How can a small protein grip a surface built largely from loops, where hydroxyls, backbone groups and charges lie among a few aromatic rings? Polar groups that lose their water need new partners, while rings need nonpolar cover. This is the problem that a site on the bacterial arsenate reductase ArsC poses to a 92-residue minibinder. All structures and outcomes here are computed from models of the interface, not measured.

The target sequence is: MKQKPKVLVICTGNSMRSQMAEGILRHHLGDRIDVYSAGTHPSFVHSRTLEALTNAGIDTTGLRSKSINEFIGEEIDLVITVCDSARSNCPTLPGAIKVVHKPYWDPYHMAPSDDPVAIFAELRDKMTEELVELVRQEFGFVD

The starting binder is: NSEQGQQEYLYDFAGLTPLEFKEHTIEFLKQAFGTQEMKILMGPGSKREMYKQNLKENKKIAKKILKELKKKDFDEKKIKKLLRKVIKKLFQ

In silico complex, binder last:
Amino acid sequence: MKQKPKVLVICTGNSMRSQMAEGILRHHLGDRIDVYSAGTHPSFVHSRTLEALTNAGIDTTGLRSKSINEFIGEEIDLVITVCDSARSNCPTLPGAIKVVHKPYWDPYHMAPSDDPVAIFAELRDKMTEELVELVRQEFGFVD
Amino acid sequence: NSEQGQQEYLYDFAGLTPLEFKEHTIEFLKQAFGTQEMKILMGPGSKREMYKQNLKENKKIAKKILKELKKKDFDEKKIKKLLRKVIKKLFQ
């Protein structure tokens, strides 16, 4: 059996969107892919990110904010950039076979919110619908 | 552009309880020093002294942030002003 393809999701801080994507993709496709996330300027995993994943029954063990520099020298089958800043400022990863841009708005950019639980859940659910299928199609997974 | 990236980075500090803000700020400072150390090691040699000076200055700013965070009633607005200075140097 060939090794699992590697998927890397990138945003700026590796705090909200890319962490959300890592949790979701690992939950749904972790038997078929090795998924990671990273930031151009890592910060911390946002507490509302962890809350939204936990509320959906998604395991958050091992999630941490980390630099894209940790992946220099690795071959990555698919890189997904999830914010415009990451696309524009992402250094070239020489081992990236394919790069796809699938932007999502920062939860706090569009609506400074009275209800962050709902906004983060909406992002989680949209990513679950869209990113899982994107990755499935990219590698030809049939279920 | 770096100004857009700086602003997106600051959104990471929104929507946090005071305890979450404190814990996340401490983690952020560790990550920021790591980012700056990587720029010293892997960045253009012509900028290496600037990167070293930026790290030195950010360590001074971090001491002010940590001192404020020790207060029971720390001022998040004051800390965010200091964090903006740290972040600006990270994008240089």

Each round mutates the best binder so far, called the reference, and is compared with it.

Do N1→E and E20→P together make a better binder? No, the prediction is a far poorer one. In the reference, N1 only grazes target N89, while E20 in helix 2 rests against target S47 and forms a salt bridge with R48. The variant cannot be placed reliably on the target. Proline removes the charge and may distort the helix, but neither mutation is tested alone.

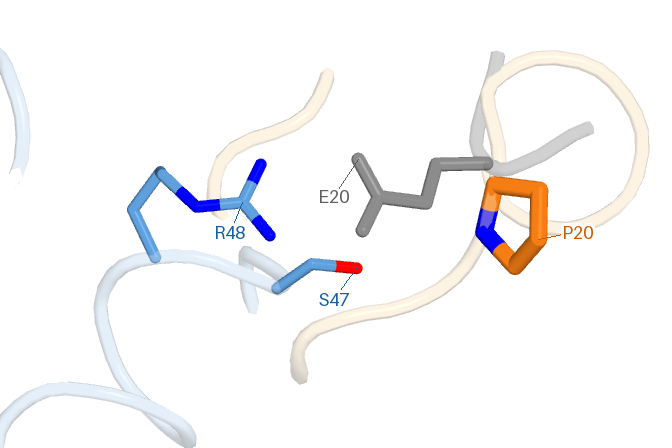
E20→P is laid onto the earlier pose near target S47 and R48, with the old side chain gray, the new one orange and target residues blue. Dashes in these pictures mark polar contacts in a single prediction; the description keeps to bonds found in a majority of the models.

How should A14→L, in the loop after helix 1, compare with the reference? Binding is likely impaired. Both residues touch target Y108 and hydrogen-bond through their backbone to target H46, so the contacts do not explain the loss.

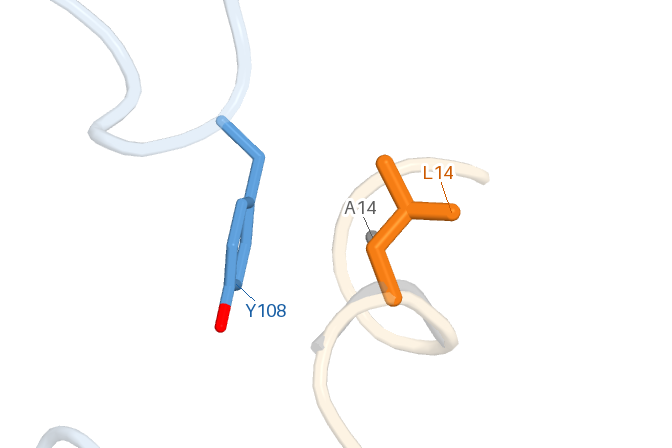
A14→L is shown beside target Y108.

Do N1→H and Y11→N leave binding intact? Yes, and they are predicted to improve it, so both enter the reference. Position 1 still only brushes target N89. In helix 1, Y11 lies against target D106, Y108 and H109, whereas N11 gives up H109 and adds hydrogen bonds to D106 and the Y108 backbone. A small amide plausibly suits these polar partners, although the mutations come together and other contacts shift too.

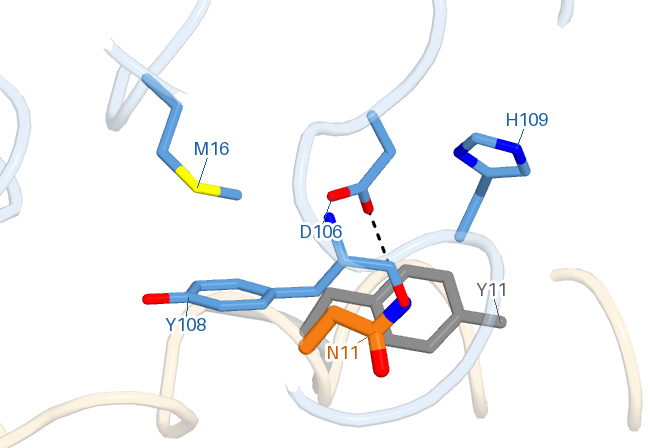
Y11→N is shown with target M16, D106, Y108 and H109.

What is the expected outcome of N11→I? Binding is probably greatly diminished, and N11 stays. Isoleucine still touches target Y108, but its side chain cannot hydrogen-bond, and binder E20 also loses its salt bridge to target R48. Since the two residues are similar in size, polarity appears to matter here.

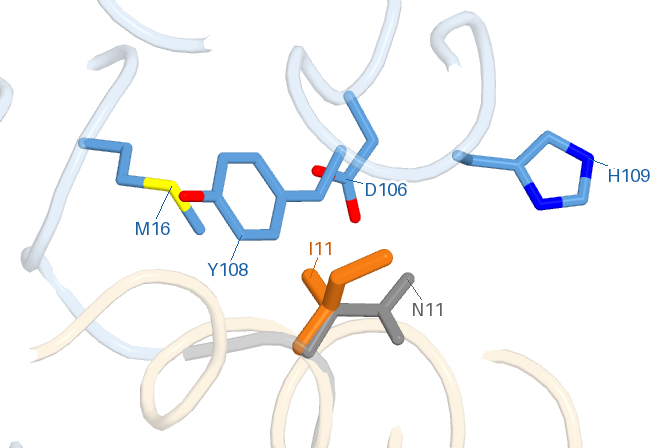
N11→I is shown with target M16, D106, Y108 and H109.

Which binds more strongly, the Y9→L variant or the reference? The variant is predicted to be stronger and becomes the new reference. Y9, in helix 1, contacts target T12, G13, H41 and S43 and hydrogen-bonds to the H41 backbone. Leucine keeps only the packing against T12 and H41. Among other shifts, binder E8 gains a hydrogen bond to target T12, and binder L16 reaches target F44. Removing the bulky ring may let the binder settle better.

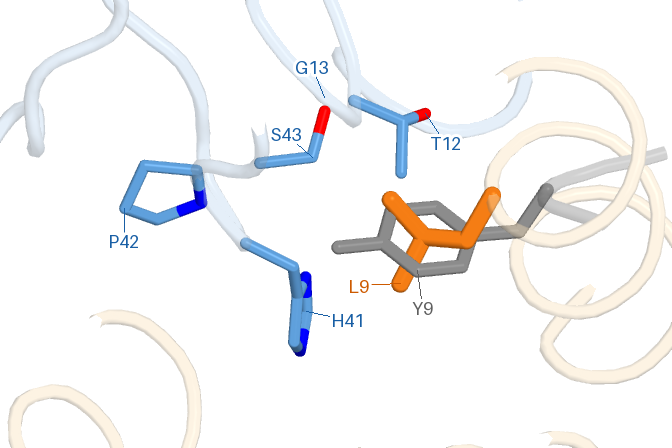
Y9→L is shown among target T12, G13, H41, P42 and S43.

Is a binder carrying D12→Y and L16→H better than the reference? No, it is predicted to be much poorer. D12, in helix 1, sits against target S15 and F44 and hydrogen-bonds to S43, while the binder's loop residue L16 covers target F44 and H46. The variant has no dependable modelled position, so its contacts are unknown, and either mutation could be responsible.

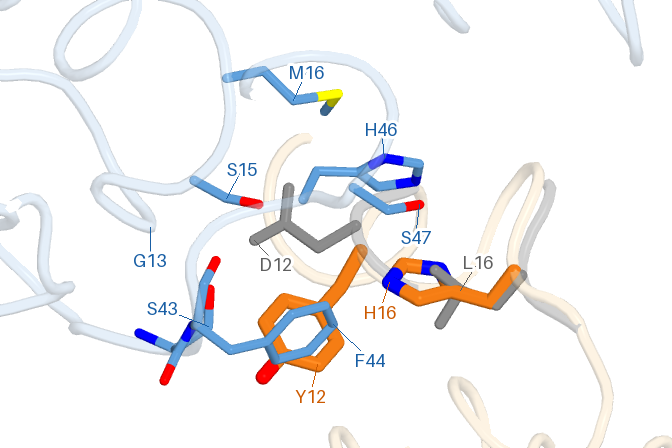
D12→Y and L16→H are laid onto the earlier pose near target S15, S43, F44 and H46.

What should we expect of M38→Y in helix 2? Binding is likely comparable, and the reference stands. Methionine hardly reaches target N69, while tyrosine rests against it. Extra contact at this edge seems to be worth little.

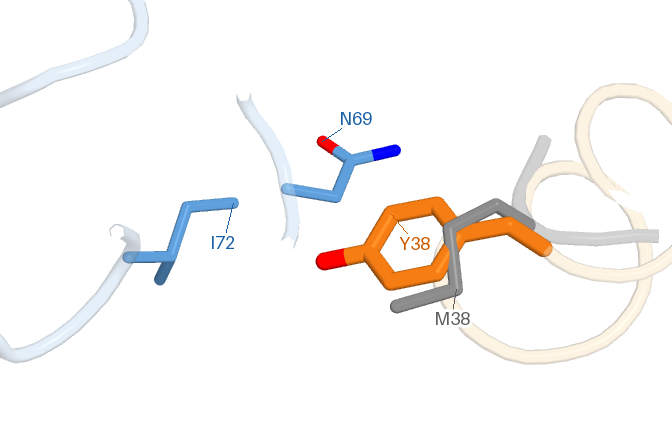
M38→Y is shown near target N69 and I72.

Does L9→T leave binding intact? Yes, predicted binding is essentially untouched, and L9 stays. Threonine loses target H41 and only skims T12, while binder L90 and F91 pick up contacts with those residues. This suggests that the earlier gain owes more to removing tyrosine than to leucine's own packing.

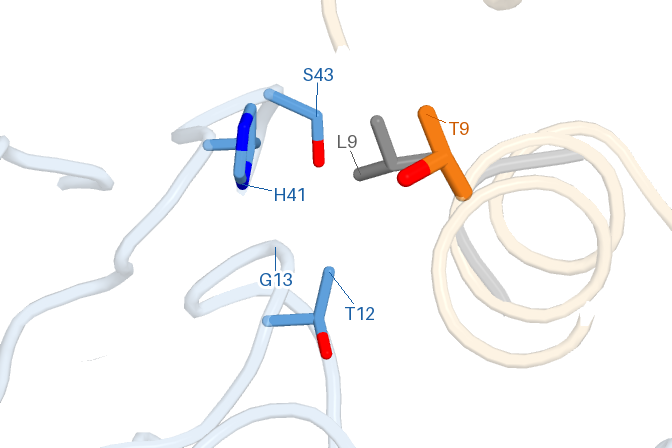
L9→T is shown with target T12, G13, H41 and S43.

What is Q4→E, in helix 1, expected to do? Binding is probably unchanged, and the mutation is not kept. Glutamine makes only glancing contact with target D84 and S85. Glutamate puts a negative charge near D84, but water may screen the repulsion at this peripheral position.

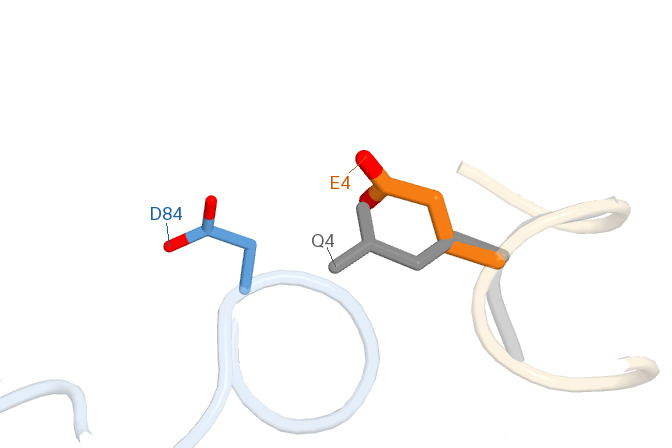
Q4→E is shown beside target D84.

Which is stronger, the reference or a variant with L9→S and Q31→N? Neither, as they look equivalent in the prediction, so the reference holds. Serine, like threonine, loses target H41 and scarcely meets T12. In helix 2, N31 keeps glutamine's contacts with target P42 and S43 but loses the hydrogen bond to the S65 backbone. Both positions appear to accept shorter polar side chains.

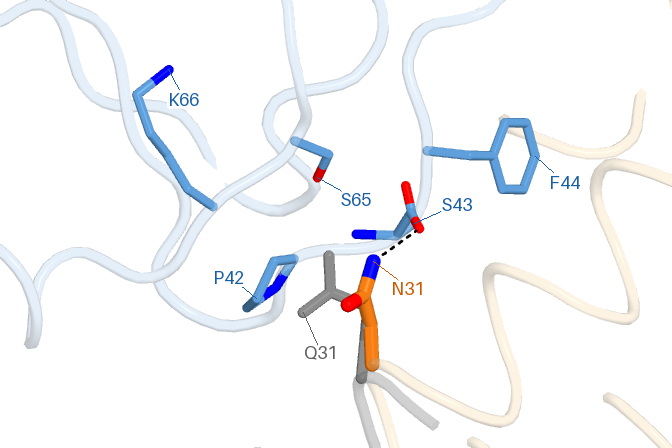
Q31→N, from the paired variant, is shown with target P42, S43, F44, S65 and K66.

Does Q31→N alone make a better binder? No, the two are predicted to be on par, and Q31 stays. Asparagine again touches target P42 and bonds to the S43 backbone without reaching S65, so the S65 bond seems dispensable.

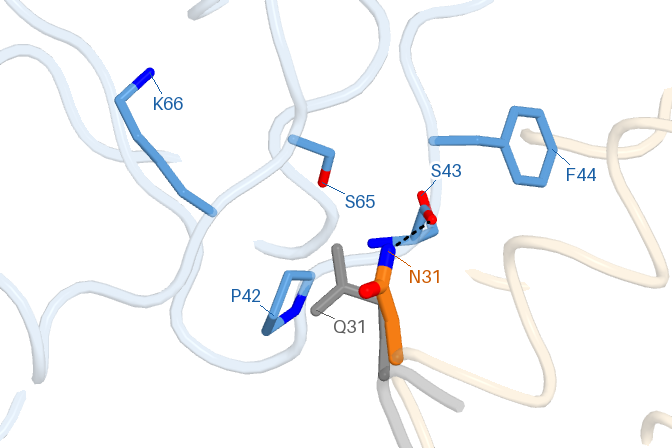
Q31→N alone is shown with target P42, S43, F44, S65 and K66.

How should G15→R with Q31→V fare against the reference? Binding is likely impaired, and neither is kept. The loop residue G15 lightly brushes target H46 and Y108, whereas R15 hydrogen-bonds to the target's A111 backbone and, through its own backbone, to target R48. V31 retains target P42 but loses glutamine's hydrogen bonds, and binder L9 and N11 lose some packing. The missing polar group at 31 may be the cost, but this round cannot separate it from the arginine.

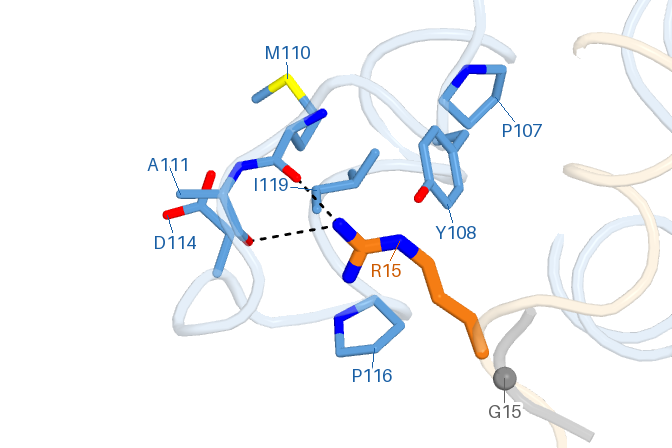
G15→R is shown near target Y108, M110, A111, D114 and P116.

Does D12→F leave binding intact? No, it is predicted to impair it, so D12 stays. Phenylalanine keeps target S15 and F44 and spreads onto G13, M16 and S43, yet it loses aspartate's hydrogen bond to S43. Binder E8 and N11 also lose some packing. Despite new hydrogen bonds elsewhere, a large ring seems a poor substitute for a small polar group here.

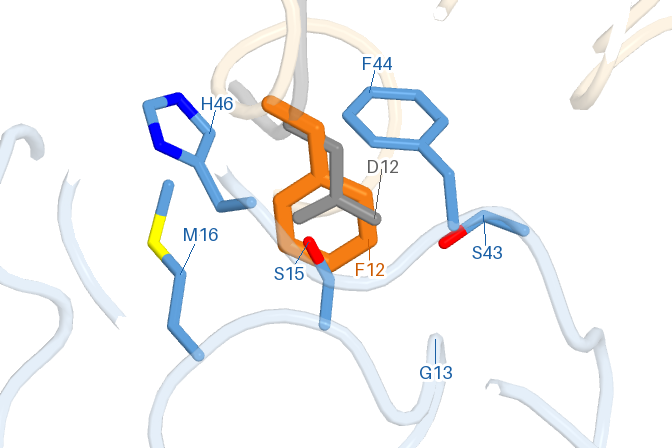
D12→F is shown among target G13, S15, M16, S43, F44 and H46.

What outcome is expected from H1→S with Q31→S? Binding is probably unchanged, and the reference remains. Position 1 stays at the fringe of target S85, S88 and N89. S31 trades glutamine's packing and hydrogen bonds for a bond to the target's P42 backbone, which fits the idea that several polar side chains can serve there.

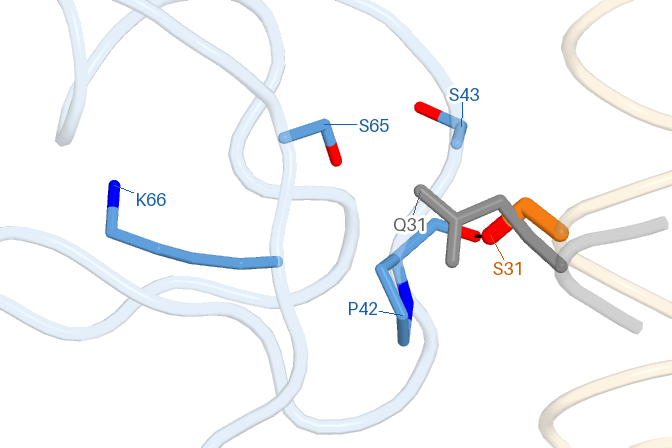
Q31→S is shown with target P42, S43, S65 and K66.

Does the G15→Y variant or the reference bind more strongly? Neither does in the models, so G15 stays. Where glycine makes little contact, tyrosine lies against target Y108, P116 and F120 and adds hydrogen bonds involving R48 and the Y108 backbone. Binder N11 and L16 lose packing against target D106 and F44 respectively, which may cancel the gain.

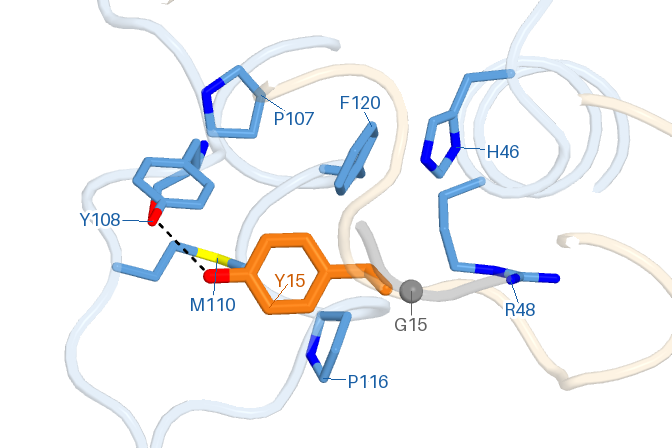
G15→Y is shown with target H46, R48, Y108, P116 and F120.

Is the A14→Y version a better binder? No, it is predicted to be on par and is not kept. Tyrosine preserves alanine's backbone bond to target H46 and contact with Y108, and adds target P112. Size alone therefore seems unlikely to explain leucine's poorer result in the starting binder.

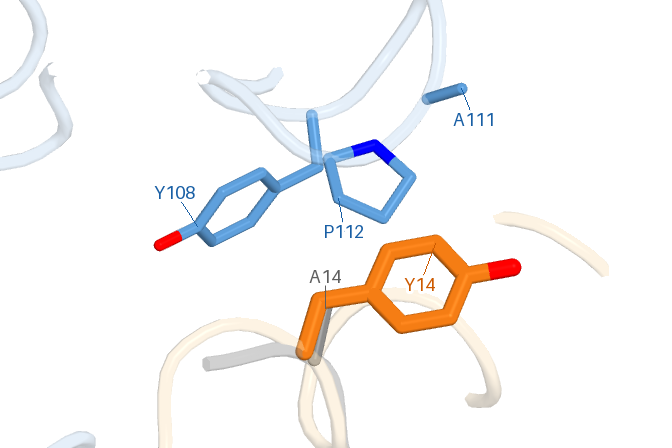
A14→Y is shown near target Y108, A111 and P112.

How should H1→N with E8→S compare with the reference? Binding is likely comparable, and neither is adopted. Position 1 remains marginal. E8, in helix 1, forms a salt bridge with target R17, hydrogen-bonds to T12 and touches C83, but it also sits near the target's negative D106. Serine makes just a hydrogen bond to R17, so relief from repulsion may offset the lost contacts.

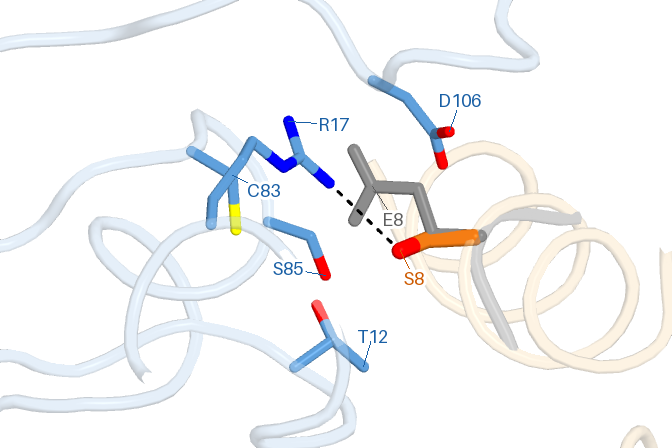
E8→S is shown with target T12, R17, C83, S85 and D106.

The best design of the series carries N1→H, Y9→L and Y11→N, and it is predicted to bind far better than the start, with a confidently modelled interface.

Its sequence is: HSEQGQQELLNDFAGLTPLEFKEHTIEFLKQAFGTQEMKILMGPGSKREMYKQNLKENKKIAKKILKELKKKDFDEKKIKKLLRKVIKKLFQ

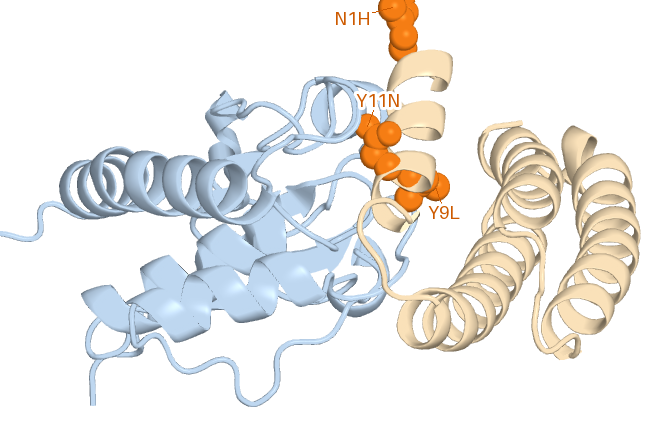
The final complex shows the target in pale blue and the binder in pale orange, with the side chains of N1→H, Y9→L and Y11→N as orange spheres.

What does this target want from a binder? The predictions favor compact polar side chains at two neighboring positions in helix 1: asparagine at 11, bonding to target D106 and the Y108 backbone, and aspartate at 12, bonding to target S43. At position 9, beside target T12 and H41, they favor leucine or something smaller over tyrosine. At 31, glutamine, asparagine and serine all find a partner in the target's backbone. Binder F13, L16, H24, E27 and F28 surround target F44, although none is varied alone.

The models are tolerant of the changes tried at binder positions 4, 8 and 38, and of tyrosine at 14 or 15. They argue against isoleucine at 11, phenylalanine at 12 and leucine at 14. They also disfavor the pairs N1→E with E20→P, D12→Y with L16→H, and G15→R with Q31→V, where the blame cannot be divided. Overall, they reward matching the target's polar groups from positions 11 and 12 more than adding contact with larger side chains.